User: The target is the Holliday junction resolvase RuvX from Candidatus Verstraetearchaeota: MRALCVSNPLKVLRNEFFDFVVIGLDPGRRTGIAILADGELIEAYTVSEDELEREIAKILEDYPTHLIVFRIGKGTVPEKAILQIKRDERAKVEFVHEARMELPTKYRIKGLPKDARSALIIALSGAVGRPS

The starting minibinder is: MSERQRAQLEALKAFADRVKPEIEAEVDEFAREHGLSAEERRRLLSESLLNAAMAHWRNSEQANGATDDDLVERSGEIGQVKRAARRYIEASL

Computed backbone of the complex, before any changes:
């Protein structure tokens, strides 16, 4: 099993394995979070500032993957949360500008909170679009 | 699905079929060691085959110069292919 590209077989039995996980974070008084896995929107929601570190830890545990990218929009994220992310060898942190775009039809969700919608746009804003 | 995606799918199927005996042997050993049910064994085998095929794809792309950013930007395209490959693998078990 060690050579079979699964780091924890028992975890695979509990959770689906994803090749790509992208997390959009829209910092603020409430932080927007969007989770994309293998190109699909899994969830988008908000958490309070004091819940963010716990939520990041939960995401890192709940999404078995080889690569998880946290795209963080304009604003302040606690330095401890960023360091927590960077300790995970699968994880990358990218600071991005929220793209000026309409959400593709497949990502339009009724009742989506404004900060969660912004987090989704941030998740869809590629690193190569940094100067935009 | 695009022509490119269909080619990717066929490559994933072929790789999964090629490595199935080796992966199945390791999954069987793990299942015995941990007392997995038949359903748990089947799920582990299916996911292990799919993960091996996706790792092969990723390694090939990286060998041809793809960056992590390139792969993330293609994640929607390859994600559709991965889901189709999962269905193929599950049907073969």
């Amino acid at each position: 099993m060690r050579a079979l590209c699964v780091s924890n077989p028992l975890k695979v039995l509990r959770n689906e394995f994803f090749d790509f996980v992208v997390i959009g974070l829209d910092p603020g008084r409430r932080t927007g979070i969007a989770i994309l896995a293998d190109g699909e929107l899994i969830e988008a929601y908000t958490v309070s500032e004091d819940e963010l570190e716990r939520e990041i830890a939960k995401i890192l545990e709940d999404y078995p993957t080889h690569l998880i990218v946290f795209r963080i929009g304009k604003g302040t994220v606690p330095e401890k949360a960023i360091l927590q992310i960077k300790r995970d060898e699968r994880a990358k942190v990218e600071f991005v500008h929220e793209a000026r775009m309409e959400l593709p039809t497949k990502y339009r969700i009724k009742g989506l909170p404004k900060d969660a919608r912004s987090a989704l746009i941030i998740a869809l804003s590629g690193a190569v679009g940094r100067p935009s | 699905m695009s022509e490119r995606q269909r080619a990717q799918l066929e490559a994933l199927k072929a790789f999964a079929d090629r490595v199935k005996p080796e992966i199945e042997a390791e999954v069987d050993e793990f299942a015995r060691e941990h007392g997995l049910s038949a359903e748990e064994r089947r799920r582990l085998l299916s996911e292990s085959l799919l993960n091996a095929a996706m790792a092969h794809w990723r390694n090939s792309e990286q060998a041809n110069g793809a960056t992590d950013d390139d792969l993330v930007e293609r994640s929607g395209e390859i994600g559709q292919v991965k889901r189709a490959a999962r269905r193929y693998i599950e049907a073969s078990l």

How does it sit?

Model: The structures and binding outcomes here are all computed, not measured. The binder has four helices. Its Phe30, Leu36 and Leu44 cover a hydrophobic target patch of Pro9, Leu10, Val12 and Leu13, while Trp57, Leu71 and Ile78 surround target Phe20. Binder Arg58, Lys82, Arg83 and Arg86 pair with the target's acidic Asp19, Asp38, Glu40 and Glu16.

User: The first round mutates binder glutamate 26 to aspartate, glutamate 73 to aspartate, serine 75 to phenylalanine and arginine 83 to tyrosine. The originals touch target Leu4, Arg71, Phe20 and Asp38/Glu40, respectively. What's the verdict?

Model: Unfavorable: predicted binding is far weaker, and no reliable pose emerges. Losing Arg83's salt bridge may contribute, but the mutations can't be separated. The start remains the incumbent, our best design so far.

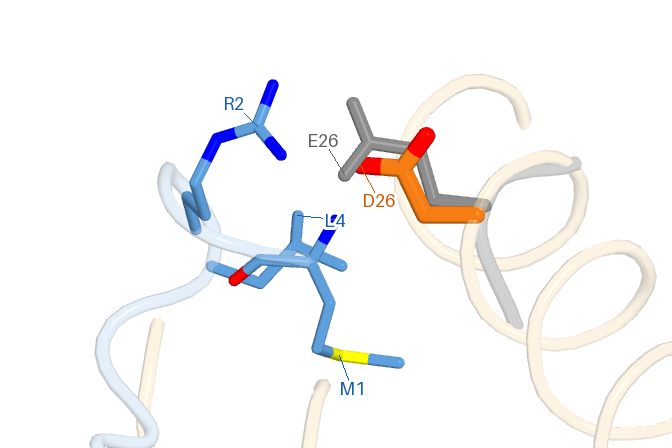
Glutamate 26 to aspartate, overlaid on the earlier pose near target Met1, Arg2 and Leu4, with old side chain gray, new orange and target blue. These views use one predicted model apiece and draw its polar contacts as dashes; the text counts only contacts that most of the models share.

User: Binder Glu47 rests against target Val12. Does glutamate 47 to lysine sacrifice binding strength?

Model: Yes, predicted strength drops. Lysine keeps Val12 and hydrogen-bonds to the backbone of target Leu13 and Asn15, but binder Arg43 loses its bond to Leu13. The two positive side chains may compete.

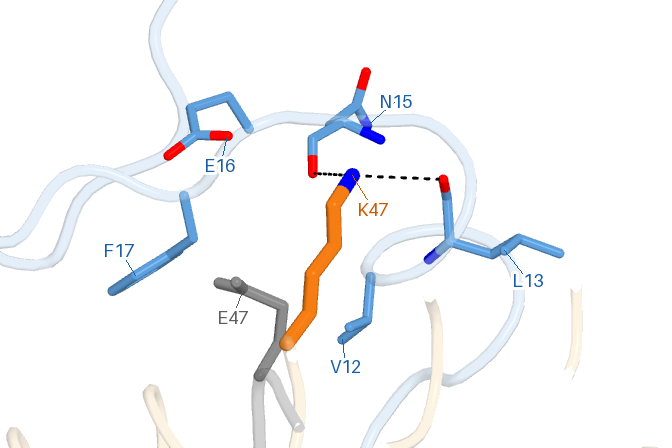
Glutamate 47 to lysine, near target Val12, Leu13 and Asn15.

User: Binder His34 grazes target Leu10. How does histidine 34 to phenylalanine look?

Model: Poor; modelled binding deteriorates. The new ring finds no lasting contact, so its added hydrophobicity apparently goes unused.

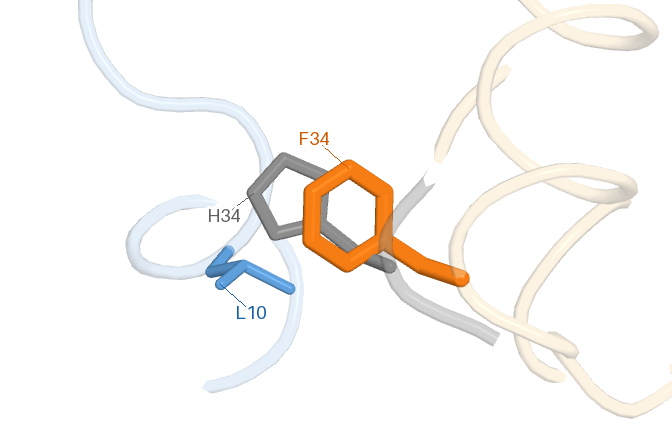
Histidine 34 to phenylalanine, near target Leu10.

User: Binder Asn59 has no consistent target contact. Does asparagine 59 to glutamine bind tighter or looser than the incumbent?

Model: Tighter, by prediction, so it becomes the incumbent. Glutamine also stays clear of the target, leaving the gain unexplained by contacts, though it generally suits helices better than asparagine.

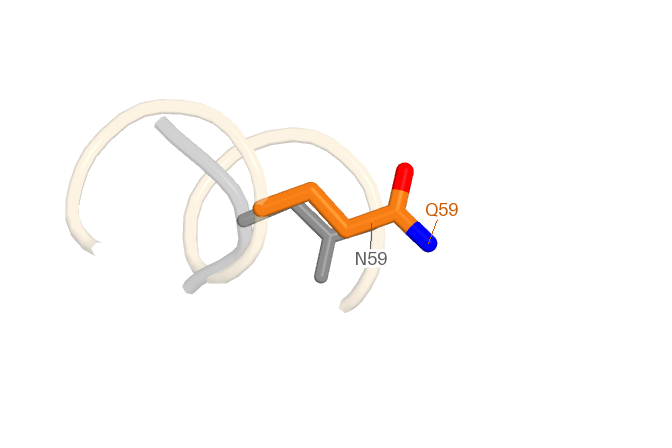
Asparagine 59 to glutamine, with no target residue close enough to draw.

User: Binder Gly79, in helix 4, just brushes target Asp38. Would glycine 79 to serine be worth keeping?

Model: No, predicted binding declines sharply. Serine presses against Asp38 and hydrogen-bonds to its backbone, but binder Lys82 stops packing there. Even a small side chain may crowd this close approach.

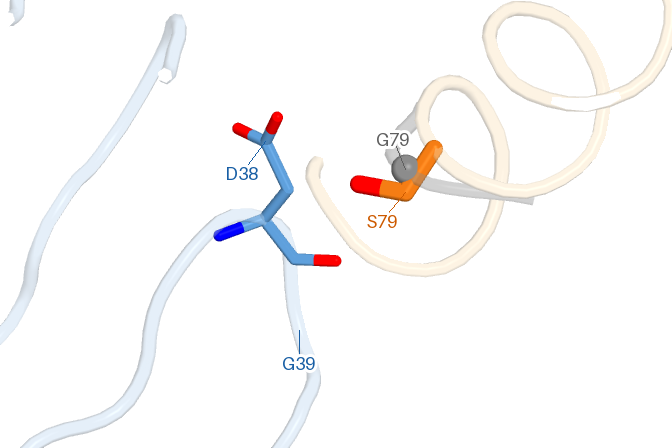
Glycine 79 to serine, near target Asp38 and Gly39.

User: Binder Lys82 salt-bridges target Asp19 and Asp38 and hydrogen-bonds to the Phe17 backbone. Should I expect lysine 82 to aspartate to boost binding?

Model: No, expect a steep decline, with no trustworthy pose. A negative charge between those aspartates probably turns attraction into repulsion.

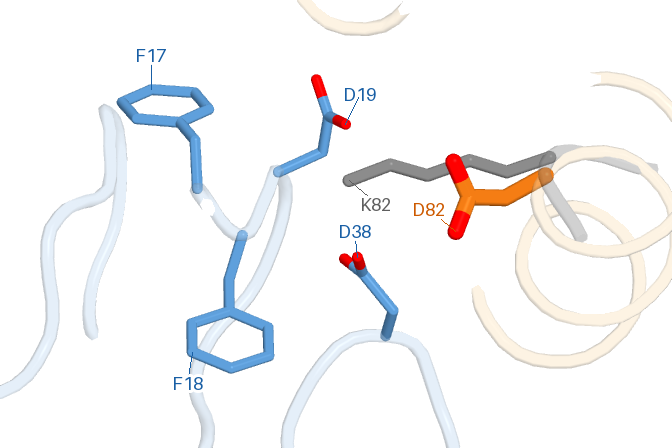
Lysine 82 to aspartate, overlaid on the earlier pose near target Phe17, Asp19 and Asp38.

User: Binder Ala11, in helix 1, doesn't hold onto the target. What's the verdict on alanine 11 to phenylalanine?

Model: Favorable: predicted binding is stronger, and it joins Gln59 in the incumbent. Phenylalanine makes no steady target contact, and binder Trp57 leaves target Phe20, so the contacts don't explain the improvement.

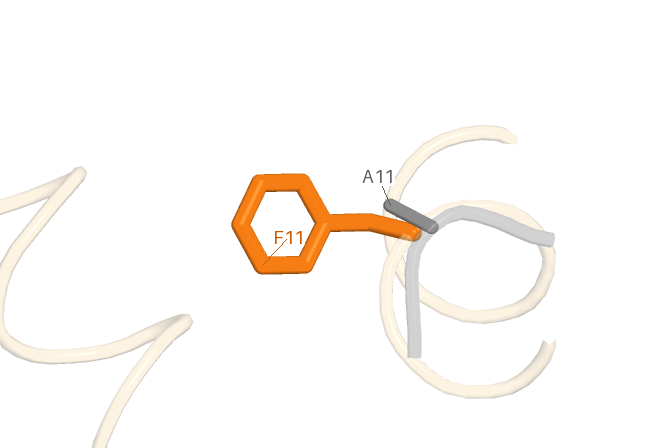
Alanine 11 to phenylalanine, with no target residue within drawing range.

User: Binder Arg43 now only skims target Val12, Leu13, Asn15 and Glu16. Does arginine 43 to tyrosine sacrifice strength?

Model: Yes, heavily in the prediction, and the placement becomes uncertain. A flexible, positive side chain may suit the exposed backbone and nearby Glu16 better than a rigid ring.

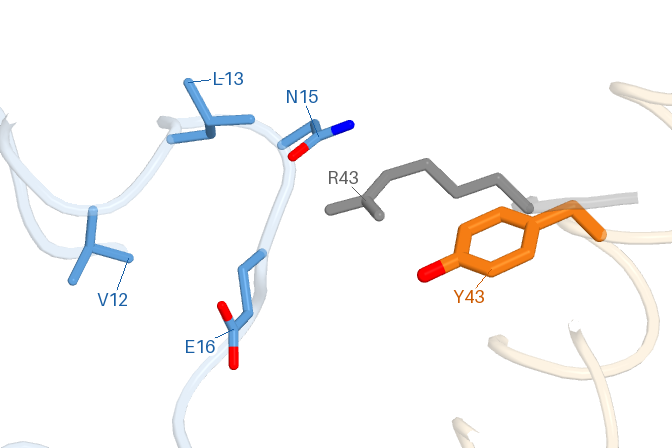
Arginine 43 to tyrosine, near target Val12, Leu13, Asn15 and Glu16.

User: Next come glutamate 26 to glutamine, leucine 44 to isoleucine, serine 48 to methionine and arginine 86 to aspartate. Binder Glu26 touches target Ala3, Leu44 covers Pro9, Val12 and Leu13, Ser48 grazes Leu4, and Arg86 pairs with Glu16. How does this look?

Model: Poor; predicted binding deteriorates greatly, without a dependable pose. Aspartate facing Glu16 could repel, and branched isoleucine could disturb the hydrophobic patch, but neither is isolated.

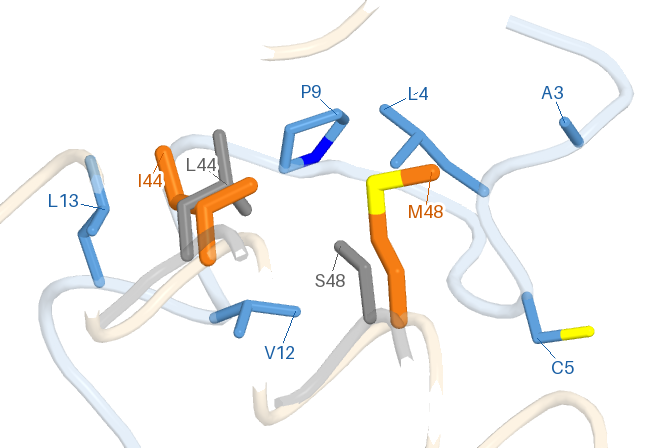
Leucine 44 to isoleucine and serine 48 to methionine, overlaid on the earlier pose near target Leu4, Pro9, Val12 and Leu13.

User: Now take glutamate 47 to lysine, alanine 52 to methionine, isoleucine 78 to leucine and arginine 83 to glutamine. The originals contact target Val12, Cys5, Phe20 and Asp38/Glu40, respectively. Tighter or looser?

Model: Much looser in the model, with no convincing pose. Lys47 has already fared worse alone, and Gln83 cannot salt-bridge target Glu40, but each mutation's share is unknown.

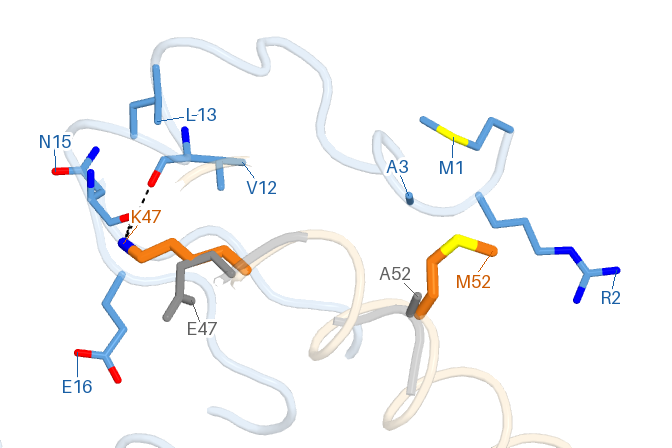
Glutamate 47 to lysine and alanine 52 to methionine, near target Ala3, Val12 and Leu13.

User: Binder Glu26 lies against target Ala3. Would glutamate 26 to leucine be worth adopting?

Model: No, computed binding falls a long way. Leucine makes no stable contact, binder Phe30 loses target Pro9 and Leu10, and binder Glu40 loses Leu13. Binder Trp57 and Arg86 gain some packing, but helix 1 seems to sit less well.

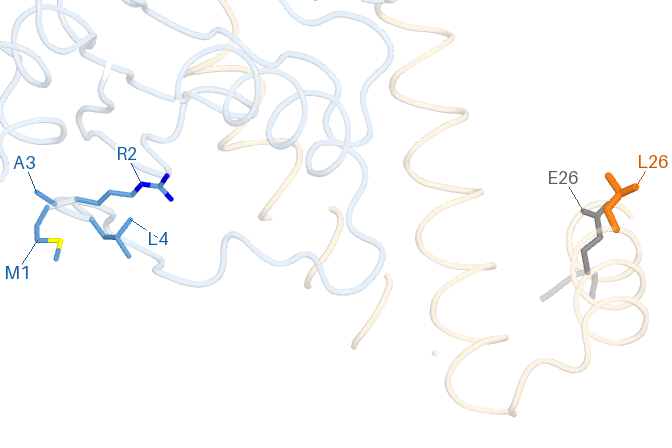
Glutamate 26 to leucine, near target Arg2, Ala3 and Leu4.

User: Binder Arg58 forms a salt bridge with target Asp19. Should I expect a boost from arginine 58 to leucine?

Model: No, expect a large decline and an unresolved pose. Leucine offers Asp19 no charge partner, which suggests this bridge is an anchor.

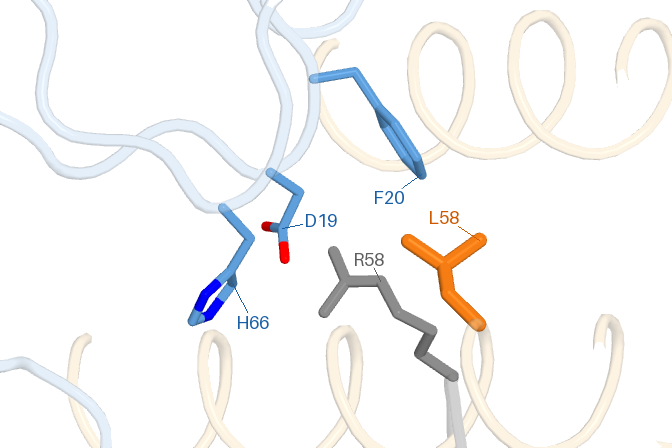
Arginine 58 to leucine, overlaid on the earlier pose near target Asp19, Phe20 and His66.

User: Binder Leu36, in a loop, sits on target Leu13. What's the verdict on leucine 36 to phenylalanine?

Model: Unfavorable: predicted binding weakens. The ring reaches both Leu10 and Leu13, and contacts appear elsewhere, yet binder Lys82 no longer packs against target Asp38. The extra bulk may shift the binder, though the contacts give no clear explanation.

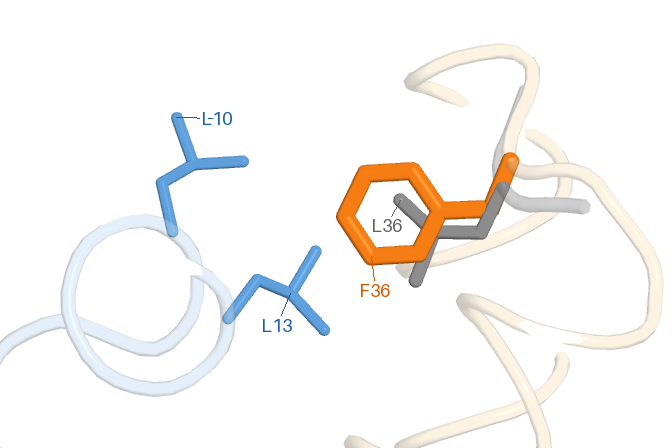
Leucine 36 to phenylalanine, near target Leu10 and Leu13.

User: Binder Phe30 covers target Pro9 and Leu10. Does phenylalanine 30 to tyrosine sacrifice strength?

Model: No, predicted strength is about preserved, and the incumbent stays. Tyrosine gives up Leu10, and binder Glu40 leaves Leu13, but keeping a ring on Pro9 may be enough.

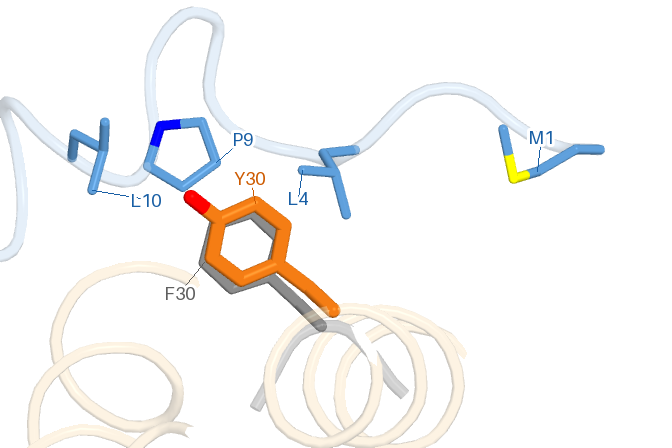
Phenylalanine 30 to tyrosine, near target Pro9 and Leu10.

User: Consider serine 46 to arginine, glutamate 73 to alanine, isoleucine 78 to leucine and glutamine 80 to arginine. Binder Glu73 pairs with target Arg71, Ile78 touches Phe20, and the others lack steady contacts. How does this look?

Model: Promising: predicted binding improves, and all four enter the incumbent. Leu78 spans target Phe20 and Asp38, Arg80 grazes Glu40, and Arg46 and Ala73 make no lasting contact. Binder Gly76 and Glu77 engage target Lys106, and Arg58 reaches Phe20, although Lys82 loses packing and Arg83 a hydrogen bond. Better seating around Phe20 could be responsible, but this round credits only the set.

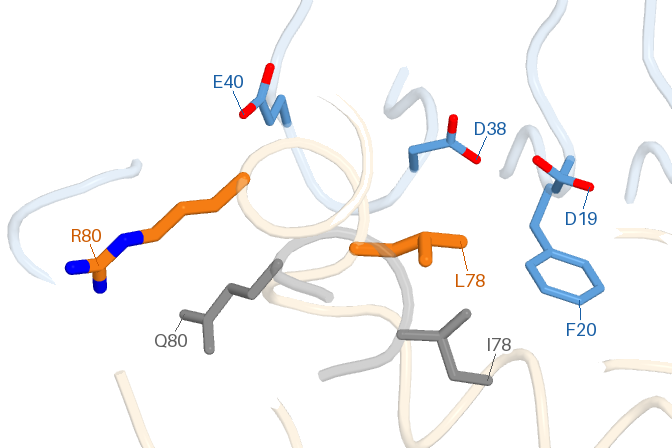
Isoleucine 78 to leucine and glutamine 80 to arginine, near target Phe20, Asp38 and Glu40.

User: With binder Leu78 touching target Phe20 and Asp38, is leucine 78 to isoleucine tighter or looser?

Model: Far looser, as predicted. Isoleucine keeps Phe20 but loses Asp38. Despite gains elsewhere, binder Arg58 leaves Phe20, and Arg43 and Leu44 lose contacts with target Leu13. This reversal isolates leucine's value in the incumbent, probably because branching farther from the backbone fits better.

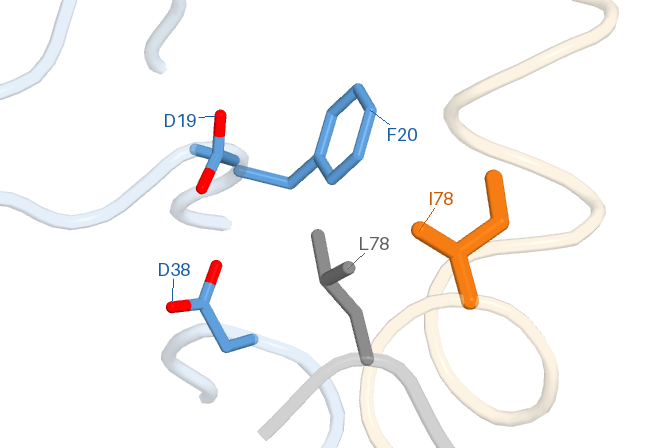
Leucine 78 to isoleucine, near target Asp19, Phe20 and Asp38.

User: What about asparagine 51 to glutamine, arginine 58 to methionine, glutamate 77 to glutamine and leucine 78 to phenylalanine? The originals meet target Phe17, Asp19/Phe20/His66, Lys106 and Phe20/Asp38, respectively. Worth keeping?

Model: No, modelled binding drops steeply, leaving no credible pose. The set removes the charges facing Asp19 and Lys106 and enlarges position 78; any of its changes could contribute.

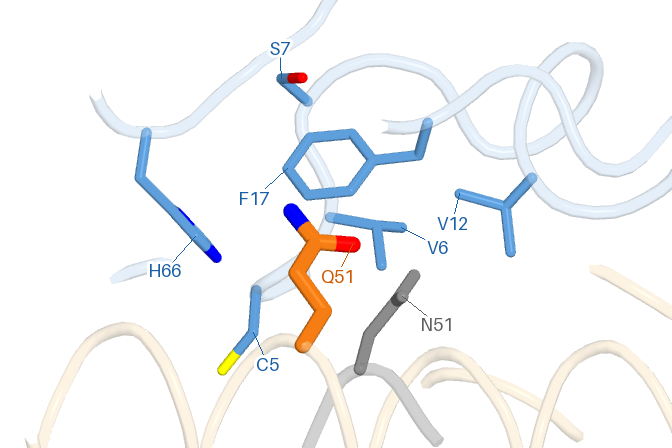
Asparagine 51 to glutamine, near target Val6, Val12 and Phe17.

User: Binder Arg86 salt-bridges target Glu16. Should I expect arginine 86 to leucine to boost binding?

Model: No, expect a major decline. Leucine finds no steady partner, and binder Leu44 slips off target Leu13. The bridge probably secures this edge of the interface.

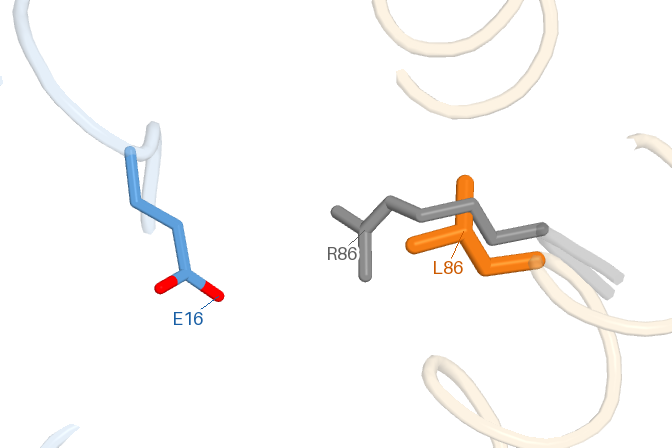
Arginine 86 to leucine, near target Glu16.

User: Binder Ile23 leans on target Ala3. What's the verdict on isoleucine 23 to glycine?

Model: Indifferent: predicted binding hardly changes, so the incumbent keeps isoleucine. Glycine merely brushes target Leu4, suggesting this packing contributes little.

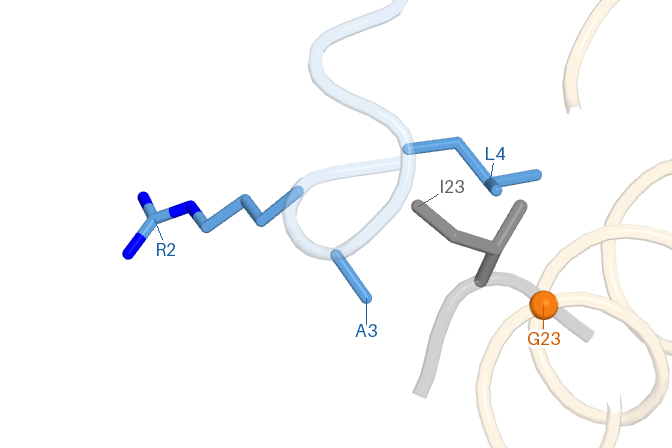
Isoleucine 23 to glycine, near target Arg2, Ala3 and Leu4.

User: Which design comes out best overall?

Model: The incumbent carrying Phe11, Arg46, Gln59, Ala73, Leu78 and Arg80. It has a confidently modelled interface and is predicted to bind far better than the start: MSERQRAQLEFLKAFADRVKPEIEAEVDEFAREHGLSAEERRRLLRESLLNAAMAHWRQSEQANGATDDDLVARSGELGRVKRAARRYIEASL

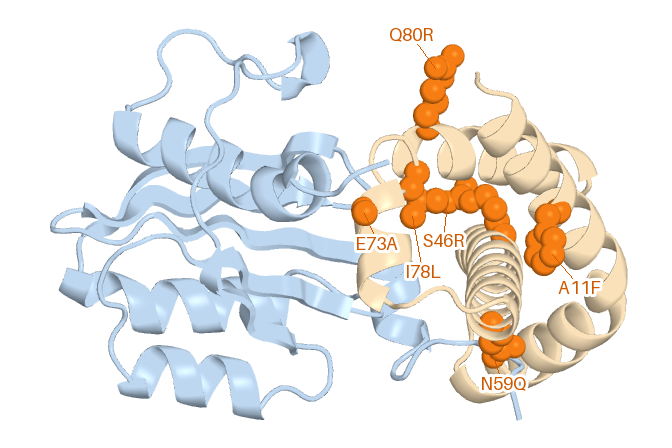
The final complex, with target pale blue, binder pale orange and side chains that differ from the start as orange spheres.

User: What does this target want from a binder?

Model: The predictions favor positive side chains facing its acidic residues: binder Arg58 at Asp19, Lys82 between Asp19 and Asp38, and Arg86 at Glu16. Arg83 pairs with target Glu40, though it is never mutated alone.

They also favor closely fitted packing: binder Leu78 against target Phe20 and Asp38, glycine at 79, and phenylalanine or tyrosine at 30 over target Pro9. Binder Leu36 and Leu44 cover target Leu13, with Arg43 and Glu26 worth retaining around that patch. Gln59 and Phe11 help without direct contact, while position 23 tolerates losing its side chain.

The predictions argue against removing or reversing the anchoring charges, putting lysine at 47, crowding 79, or adding aromatic rings at 34, 36 or 43. New contacts alone do not ensure better predicted binding when they disturb existing ones.